# Exploring a minibinder against DinB

The binder covers a mostly helical surface of Damage-inducible protein DinB, where small alanine, serine and glycine residues lie near a leucine, a glutamate and a glutamine. It is a 77-residue minibinder that faces this patch with its β-strands. All structures and outcomes here come from computation, not experiment.

Target sequence: MSDPTLLFEAFHRNARVNAFLLDELTDADLARSDGQGGMTVAQLLSHMGASRGGWLQEMSPAFAASALALTGGESIWGWHTADRATLGAMLSAGDEAALQAVQAHLDSGEPFADPRGVDTFASHPAHFLLYMIVHDANHRGQIVALLRQSGASPERLDRLEQQWDLWRK

Starting binder: DDELELTVKVKVNDKEVTVTIRVEVDDKDVRVKLVPVGDNRFLLIIKSSDGSITLVYLVFDDDGKLIDARIARYDSR

Folding the sequences together gives this model.
């Protein structure tokens, strides 16, 4: 039997990195963008947090309930907020929903629904967690780049390197 | 911080169970939603009027006994 324990642990470590990043951002940082029509830092975090529920609404809808509650019933895809408390709550609730959905489908053997024809998540539900980790890492890179482009001090950028210790230790 | 005591009803294996949860909040003027998150698992979303959010993750055994509760707080700052 394939044991997904290391993947679940990696997902928990990913969650700690996201929480750390949000805690290190100021309100001014949340509003930053490239000035060229790209997403703001807050919009990137919203997309990261809401992507769990957005996929789950398609793959296993009962598990999208927390995201829908936090969006106030608005569409999950495209939803965003600059409110720090809501960003934190969506990240946390989205991660829990993803973990529980994957666990339920592994336990039952029932594949995720696959209306997009992706196949990978339907065949291997735990890959959804890996995809969320990769997706988050991509957007965290975008966020750090925006901070650098906005003139974040070397000392502040060095402090953000603590995210690697949260992951590795 | 003020202590808020909430009584909620959940359905576990077709049994209705009442549970009392105590959490610390900055403001007792709250809106509350309860949503399912998995087998015997529920999320209580507590939004304070000051914009802070408290999440309570509840886990029940098959008999409806609360066996775990994890609390996470998110301040609006």
């Amino acid at each position: 039997m394939s044991d997904p324990t290391l993947l679940f642990e990696a997902f928990h470590r990913n969650a700690r990195v996201n929480a750390f990043l949000l805690d290190e951002l100021t309100d001014a940082d949340l509003a930053r963008s490239d000035g060229q029509g790209g997403m703001t830092v807050a919009q990137l975090l919203s997309h990261m947090g809401a992507s769990r529920g957005g996929w789950l609404q398609e793959m296993s809808p009962a598990f999208a309930a927390s995201a829908l509650a936090l969006t106030g019933g608005e569409s999950i895809w495209g939803w965003h907020t600059a409110d720090r408390a809501t960003l934190g709550a969506m990240l946390s609730a989205g991660d829990e929903a993803a973990l529980q959905a994957v666990q339920a489908h592994l336990d039952s053997g029932e594949p995720f629904a696959d209306p997009r024809g992706v196949d990978t998540f339907a065949s291997h539900p735990a890959h959804f967690l890996l995809y969320m980790i990769v997706h988050d890492a991509n957007h965290r890179g975008q966020i750090v780049a925006l901070l650098r482009q906005s003139g974040a001090s070397p000392e502040r950028l060095d402090r953000l390197e603590q995210q690697w210790d949260l992951w590795r230790k | 911080d003020d202590e808020l005591e909430l009584t909620v009803k959940v359905k576990v294996n077709d049994k209705e169970v009442t549970v009392t949860i105590r959490v610390e909040v900055d403001d007792k003027d709250v809106r509350v939603k309860l949503v399912p998150v998995g087998d015997n698992r529920f999320l209580l979303i507590i939004k304070s009027s000051d914009g802070s959010i408290t999440l309570v993750y509840l886990v029940f055994d098959d008999d409806g006994k609360l066996i775990d509760a994890r609390i996470a707080r998110y301040d609006s700052r």

Every mutation is in the binder. Each mutant is made from, and compared with, the current lead, initially the starting design.

## 1. D75T and R77Q

Binder loop residues D75 and R77 graze target R84, and D75 also brushes A85. Is the D75T/R77Q mutant a stronger binder than the current lead?

Prediction: No, it is modelled as far weaker. The new residues remain peripheral, while binder R41 loses its salt bridge to target E96, and binder Y57 its hydrogen bond to the target's S92 backbone. The local contacts do not explain so large a drop.

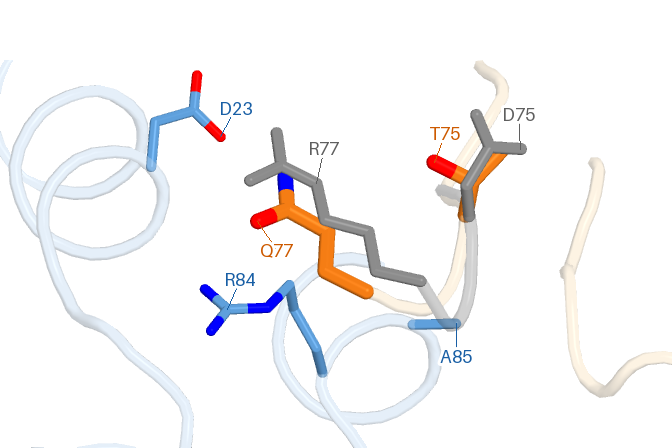
R77Q and D75T with target D23, R84 and A85; in close-ups, old side chains are gray, new ones orange and target residues blue. Throughout, dashed lines are the polar contacts of just the one model drawn; the text follows the consensus of the predictions, so the two can differ.

## 2. V35Y and R77H

Binder V35, on strand 3, rests against target A65 and S66, while R77 skims target R84. Does V35Y with R77H retain, exceed or fall short of the lead's binding?

Prediction: It falls far short, and the model cannot place it reliably. Tyrosine may be too bulky where valine meets the helix, although R77H could also contribute.

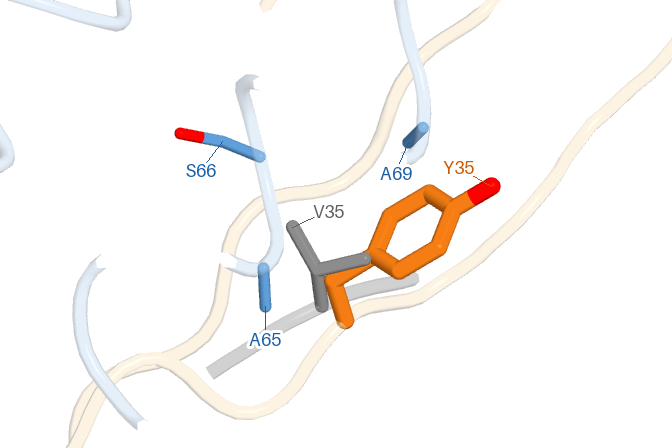
V35Y with target A65, S66 and A69.

## 3. R41Y and Y74M

Binder R41 pairs with target E96 and hydrogen-bonds to Q100. Binder Y74 covers target A85, G88, A89 and S92, hydrogen-bonding to the serine. Is R41Y plus Y74M a good idea for binding?

Prediction: A bad idea, with a steep computed drop and no trustworthy docking. Flexible methionine may cover this shallow patch less well than a flat ring, but the arginine is lost at the same time.

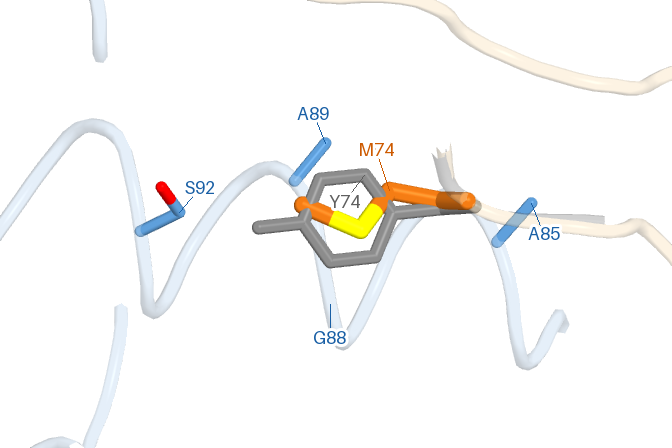
Y74M with target A85, G88, A89 and S92.

## 4. P36E and I45Y

Binder P36 lies at the fringe of target A62 and A65, and I45, on strand 4, meets target L70. After P36E and I45Y, does the binder attach better?

Prediction: No, it is expected to attach much less well, and its position becomes uncertain. Tyrosine may crowd the target's leucine, or replacing proline may alter the shape of strand 3.

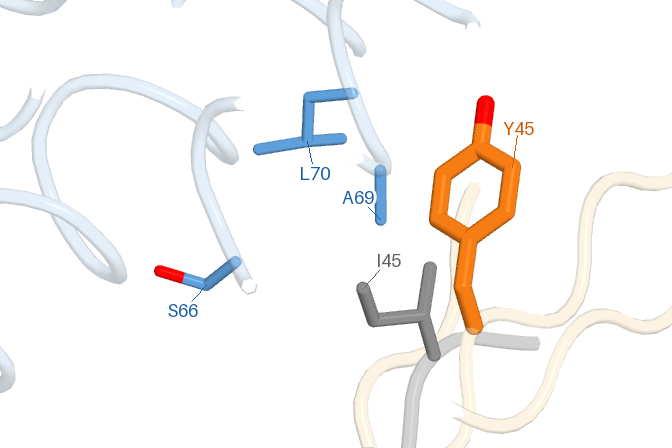
I45Y with target S66, A69 and L70.

## 5. I53P and Y57M

On strand 5, binder I53 sits against target A85, T86 and A89. Binder Y57 leans on target E96 and hydrogen-bonds to S92 and the backbone of S92 and A93. Do I53P and Y57M damage binding?

Prediction: They do, severely, and no dependable complex emerges. Proline lacks the backbone NH used in strand pairing, and methionine has neither tyrosine's ring nor its hydroxyl. Either could be responsible.

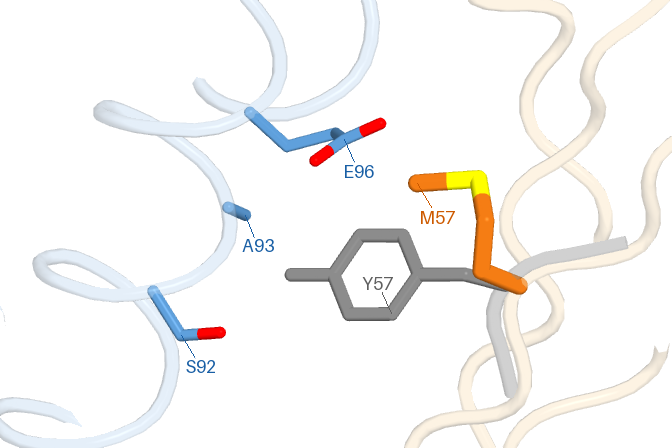
Y57M with target S92, A93 and E96, the mutant overlaid on the earlier design's pose.

## 6. A72K and Y74F

On strand 6, binder A72 has no lasting target contact, while Y74 covers the patch from target A85 to S92 and hydrogen-bonds to S92. Would I regret ordering A72K with Y74F?

Prediction: No, modelled binding improves, and this mutant becomes the current lead. F74 covers the same patch, and K72 now hydrogen-bonds to target S92. Binder K33 gains a bond to the backbone of target A69, though binder Y57 loses its bonds to S92. Lysine may take over the polar role while the ring keeps the packing, but neither mutation is tested alone.

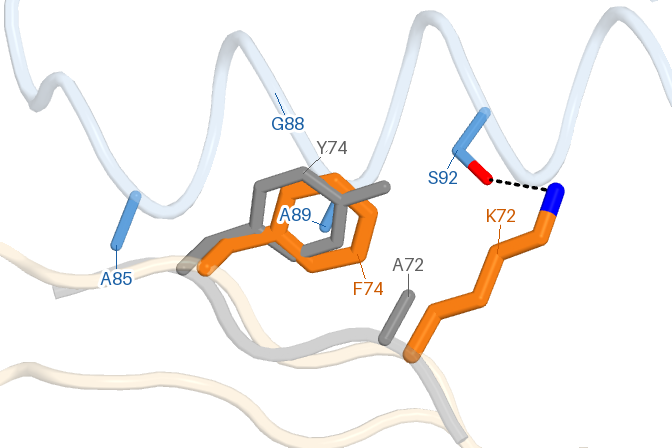
Y74F and A72K with target A85, G88, A89 and S92.

## 7. R41L and F74Y

In the new lead, binder R41 lies against target Q100 and hydrogen-bonds to it, and F74 covers the patch around target G88. Is the R41L/F74Y mutant a stronger binder?

Prediction: No, it is computed to be about equivalent, so the lead stays. L41 still touches target Q100, and Y74 regains the bond to target S92. Either ring seems acceptable at 74, unless the mutations offset each other.

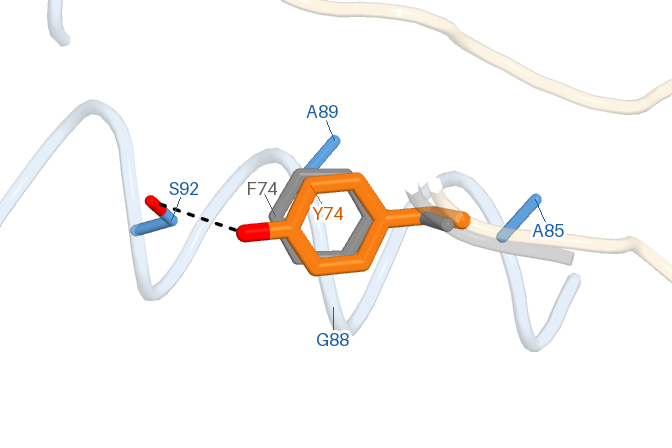
F74Y with target A85, G88, A89 and S92.

## 8. V56A and I67V

Neither binder V56 nor I67 makes steady contact with the target. Does V56A with I67V retain, exceed or fall short of the lead's binding?

Prediction: It retains it in the model, and the lead is unchanged. Both smaller residues stay out of the interface. Binder R41 lets go of target Q100, suggesting that this contact is dispensable.

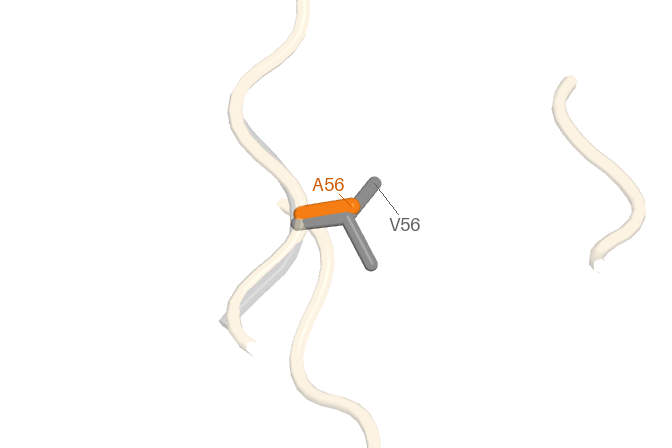
V56A, with no target residue near enough to draw.

## 9. K47R and L55Y

Binder K47 brushes target T86, and L55 rests on target A89. Are K47R and L55Y a good idea for binding?

Prediction: A bad idea, as expected affinity plunges and the model finds no convincing placement. K47R keeps its charge at the periphery, so the likelier cause is a large tyrosine forced into leucine's space against the helix.

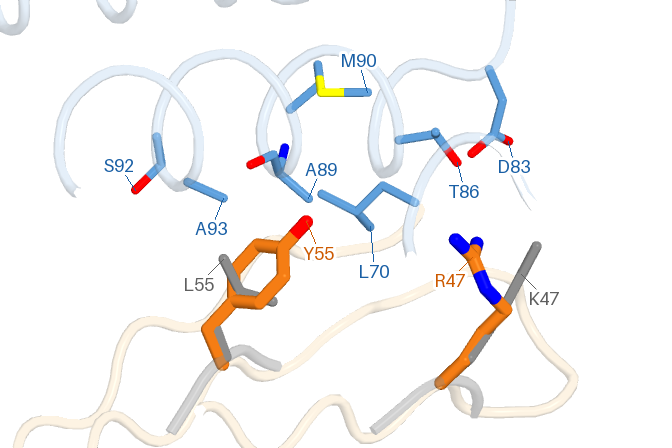
L55Y and K47R overlaid on the earlier design's pose, with target residues including T86, A89, M90 and A93.

## 10. K47R and K72R

Binder K47 only skims target T86, while K72 hydrogen-bonds to target S92. After K47R and K72R, does the binder attach better?

Prediction: No, modelled attachment is about as before, and the lead stands. R47 grazes target A69, L70 and T86, and R72 keeps only a faint contact with S92, so that hydrogen bond appears optional. Tolerance of K47R here points further toward L55Y as the problem in mutant 9.

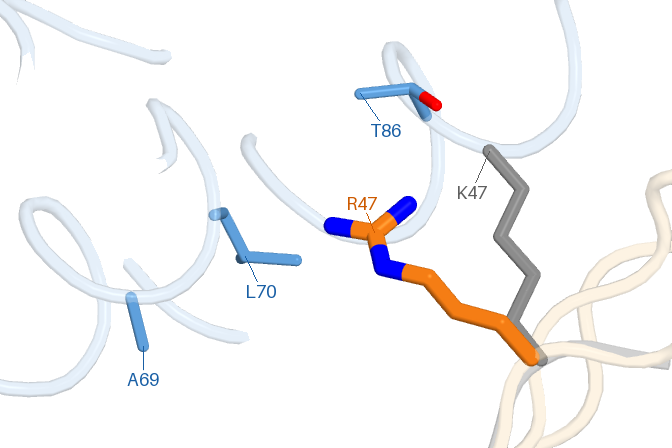
K47R with target A69, L70 and T86.

## 11. R70D and F74W

Binder R70 forms a salt bridge with target E96, and F74 lies over target A85, G88, A89 and S92. Do R70D and F74W damage binding?

Prediction: They do; computed binding suffers. W74 covers the same residues, but D70 makes no stable contact, and binder K33 and K72 lose their hydrogen bonds to the target. Swapping a salt bridge for a negative charge near glutamate is the probable cause, though the larger ring may share the blame.

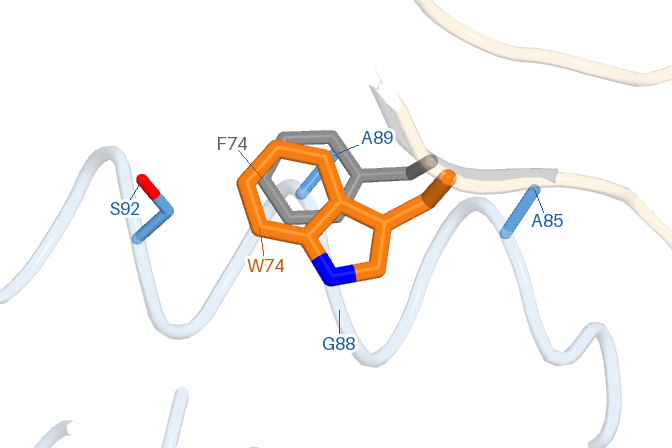
F74W with target A85, G88, A89 and S92.

## 12. R41V and D75P

Binder R41 hydrogen-bonds to target Q100, and D75 sits loosely beside target R84 and A85. Would I regret ordering R41V with D75P?

Prediction: Not really; expected binding holds steady, and the lead remains. V41 hardly reaches target Q100, though binder V37 now meets it, and P75 grazes target A85. Neither original side chain seems essential in this lead.

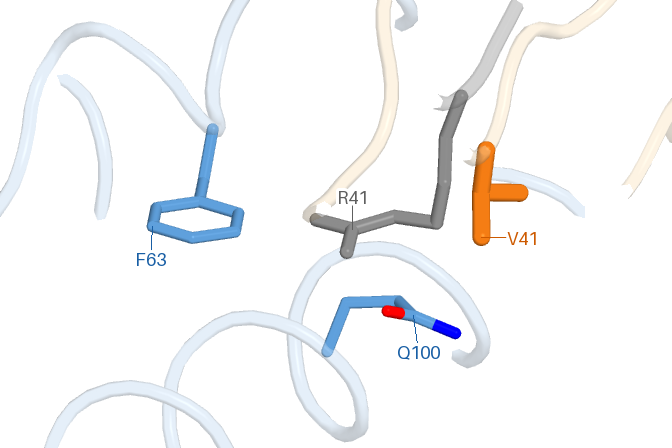
R41V with target F63 and Q100.

## 13. V37A and Y57W

Binder V37 lightly touches target F63 and S66, and Y57 leans on target E96. Is the V37A/Y57W mutant a stronger binder?

Prediction: Yes, it is modelled as stronger and becomes the current lead. W57 spans target S92 and E96, while binder K72 loses its bond to S92. A37 makes only light contact, but binder P36 and G38 gain backbone-to-backbone hydrogen bonds with target S66 and A62, respectively. Alanine may let strand 3 settle closer while tryptophan covers more helix; their contributions cannot be separated.

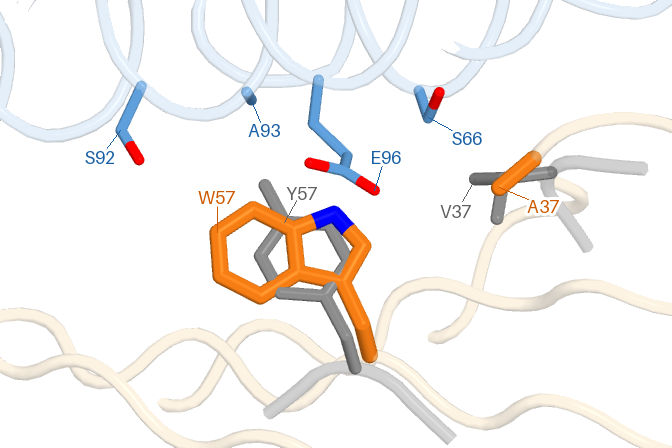
Y57W and V37A with target S66, S92, A93 and E96.

## 14. L43F and I45P

On strand 4, binder L43 contacts target S66, and I45 contacts target L70. Does L43F with I45P retain, exceed or fall short of the lead's binding?

Prediction: It falls well short, with no credible bound arrangement. Proline plausibly disrupts the strand as well as the hydrophobic contact with the target's leucine, and phenylalanine may add crowding.

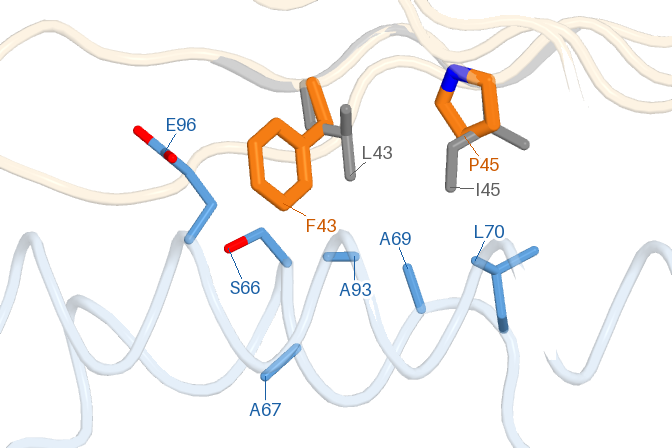
L43F and I45P overlaid on the earlier design's pose, with target residues including S66, A69 and L70.

## 15. L43F and I53L

Binder L43 sits against target S66, and I53 against target A85, T86 and A89. Is L43F plus I53L a good idea for binding?

Prediction: A bad idea, since computed affinity drops. F43 reaches target S66, A69 and A93, but L53 loses A89. The backbone bond from binder P36 to target S66 disappears, as does the contact between binder W57 and target S92. The ring may wedge the surfaces apart, or leucine may fit less well than isoleucine.

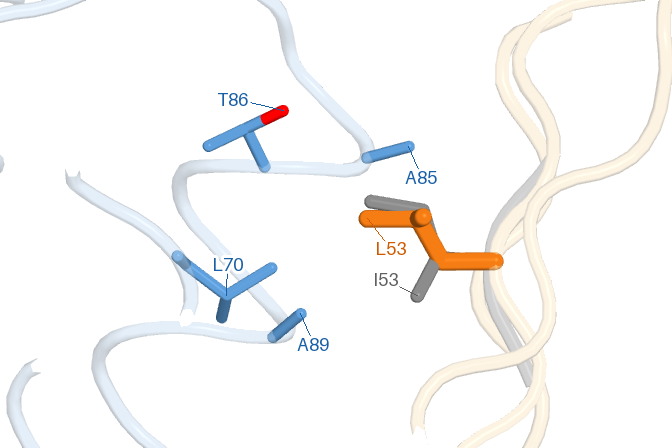
I53L with target L70, A85, T86 and A89.

## 16. P36L and L43E

Binder P36 rests on target A65 and bonds through its backbone to S66, which binder L43 also touches. After P36L and L43E, does the binder attach better?

Prediction: No, it is expected to attach less well. E43 still meets target S66, but L36 only brushes A65 and S66, and both backbone bonds from strand 3 vanish. Proline may hold that strand in shape, and a partly buried glutamate could be costly too.

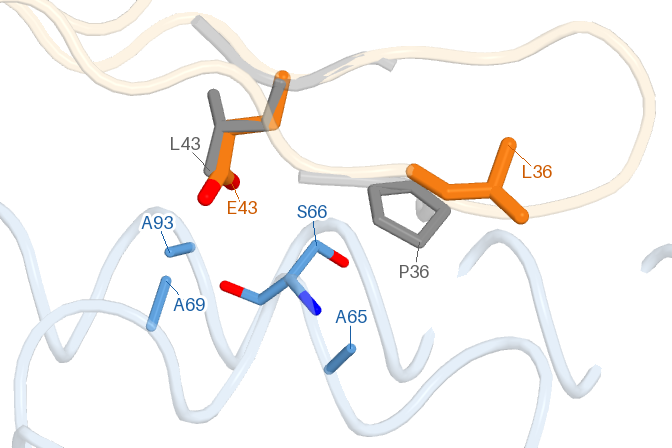
L43E and P36L with target A65, S66, A69 and A93.

## The final design

The best design is mutant 13, carrying V37A, Y57W, A72K and Y74F. It is predicted to bind far better than the start, with a confidently modelled interface.

Final binder: DDELELTVKVKVNDKEVTVTIRVEVDDKDVRVKLVPAGDNRFLLIIKSSDGSITLVWLVFDDDGKLIDARIKRFDSR

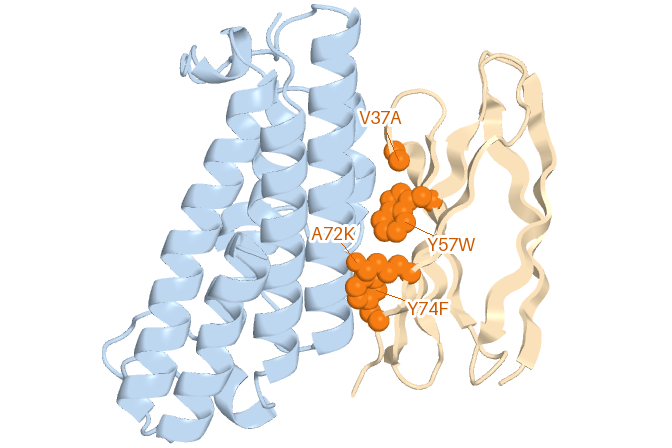
The final complex, with the target pale blue, the binder pale orange and side chains that differ from the start as orange spheres.

## What does this target want from a binder?

The predictions favor a close-fitting sheet with medium-sized aliphatic side chains: binder V35 against target S66 and A69, L43 against S66, I45 against L70, I53 against A85, T86 and A89, and L55 against A89. Proline at binder position 36 and alanine at 37 accompany the backbone bonds to target A62 and S66.

Aromatic rings are favored at two binder positions: tryptophan at 57, over target S92 and E96, and phenylalanine or tyrosine at 74, over the patch around target G88. Binder R70 supplies a positive partner for target E96. Lysine or arginine serves at binder positions 47 and 72, and position 41 accepts arginine, leucine or valine.

The predictions argue against aromatics at binder positions 35, 43, 45 and 55, proline at 45 or 53, replacing P36, methionine at 57 or 74, and acidic residues at 43 or 70. The loop change D75T/R77Q also fares badly, for unclear reasons. Because all mutations come in pairs, these preferences for single positions remain inferences.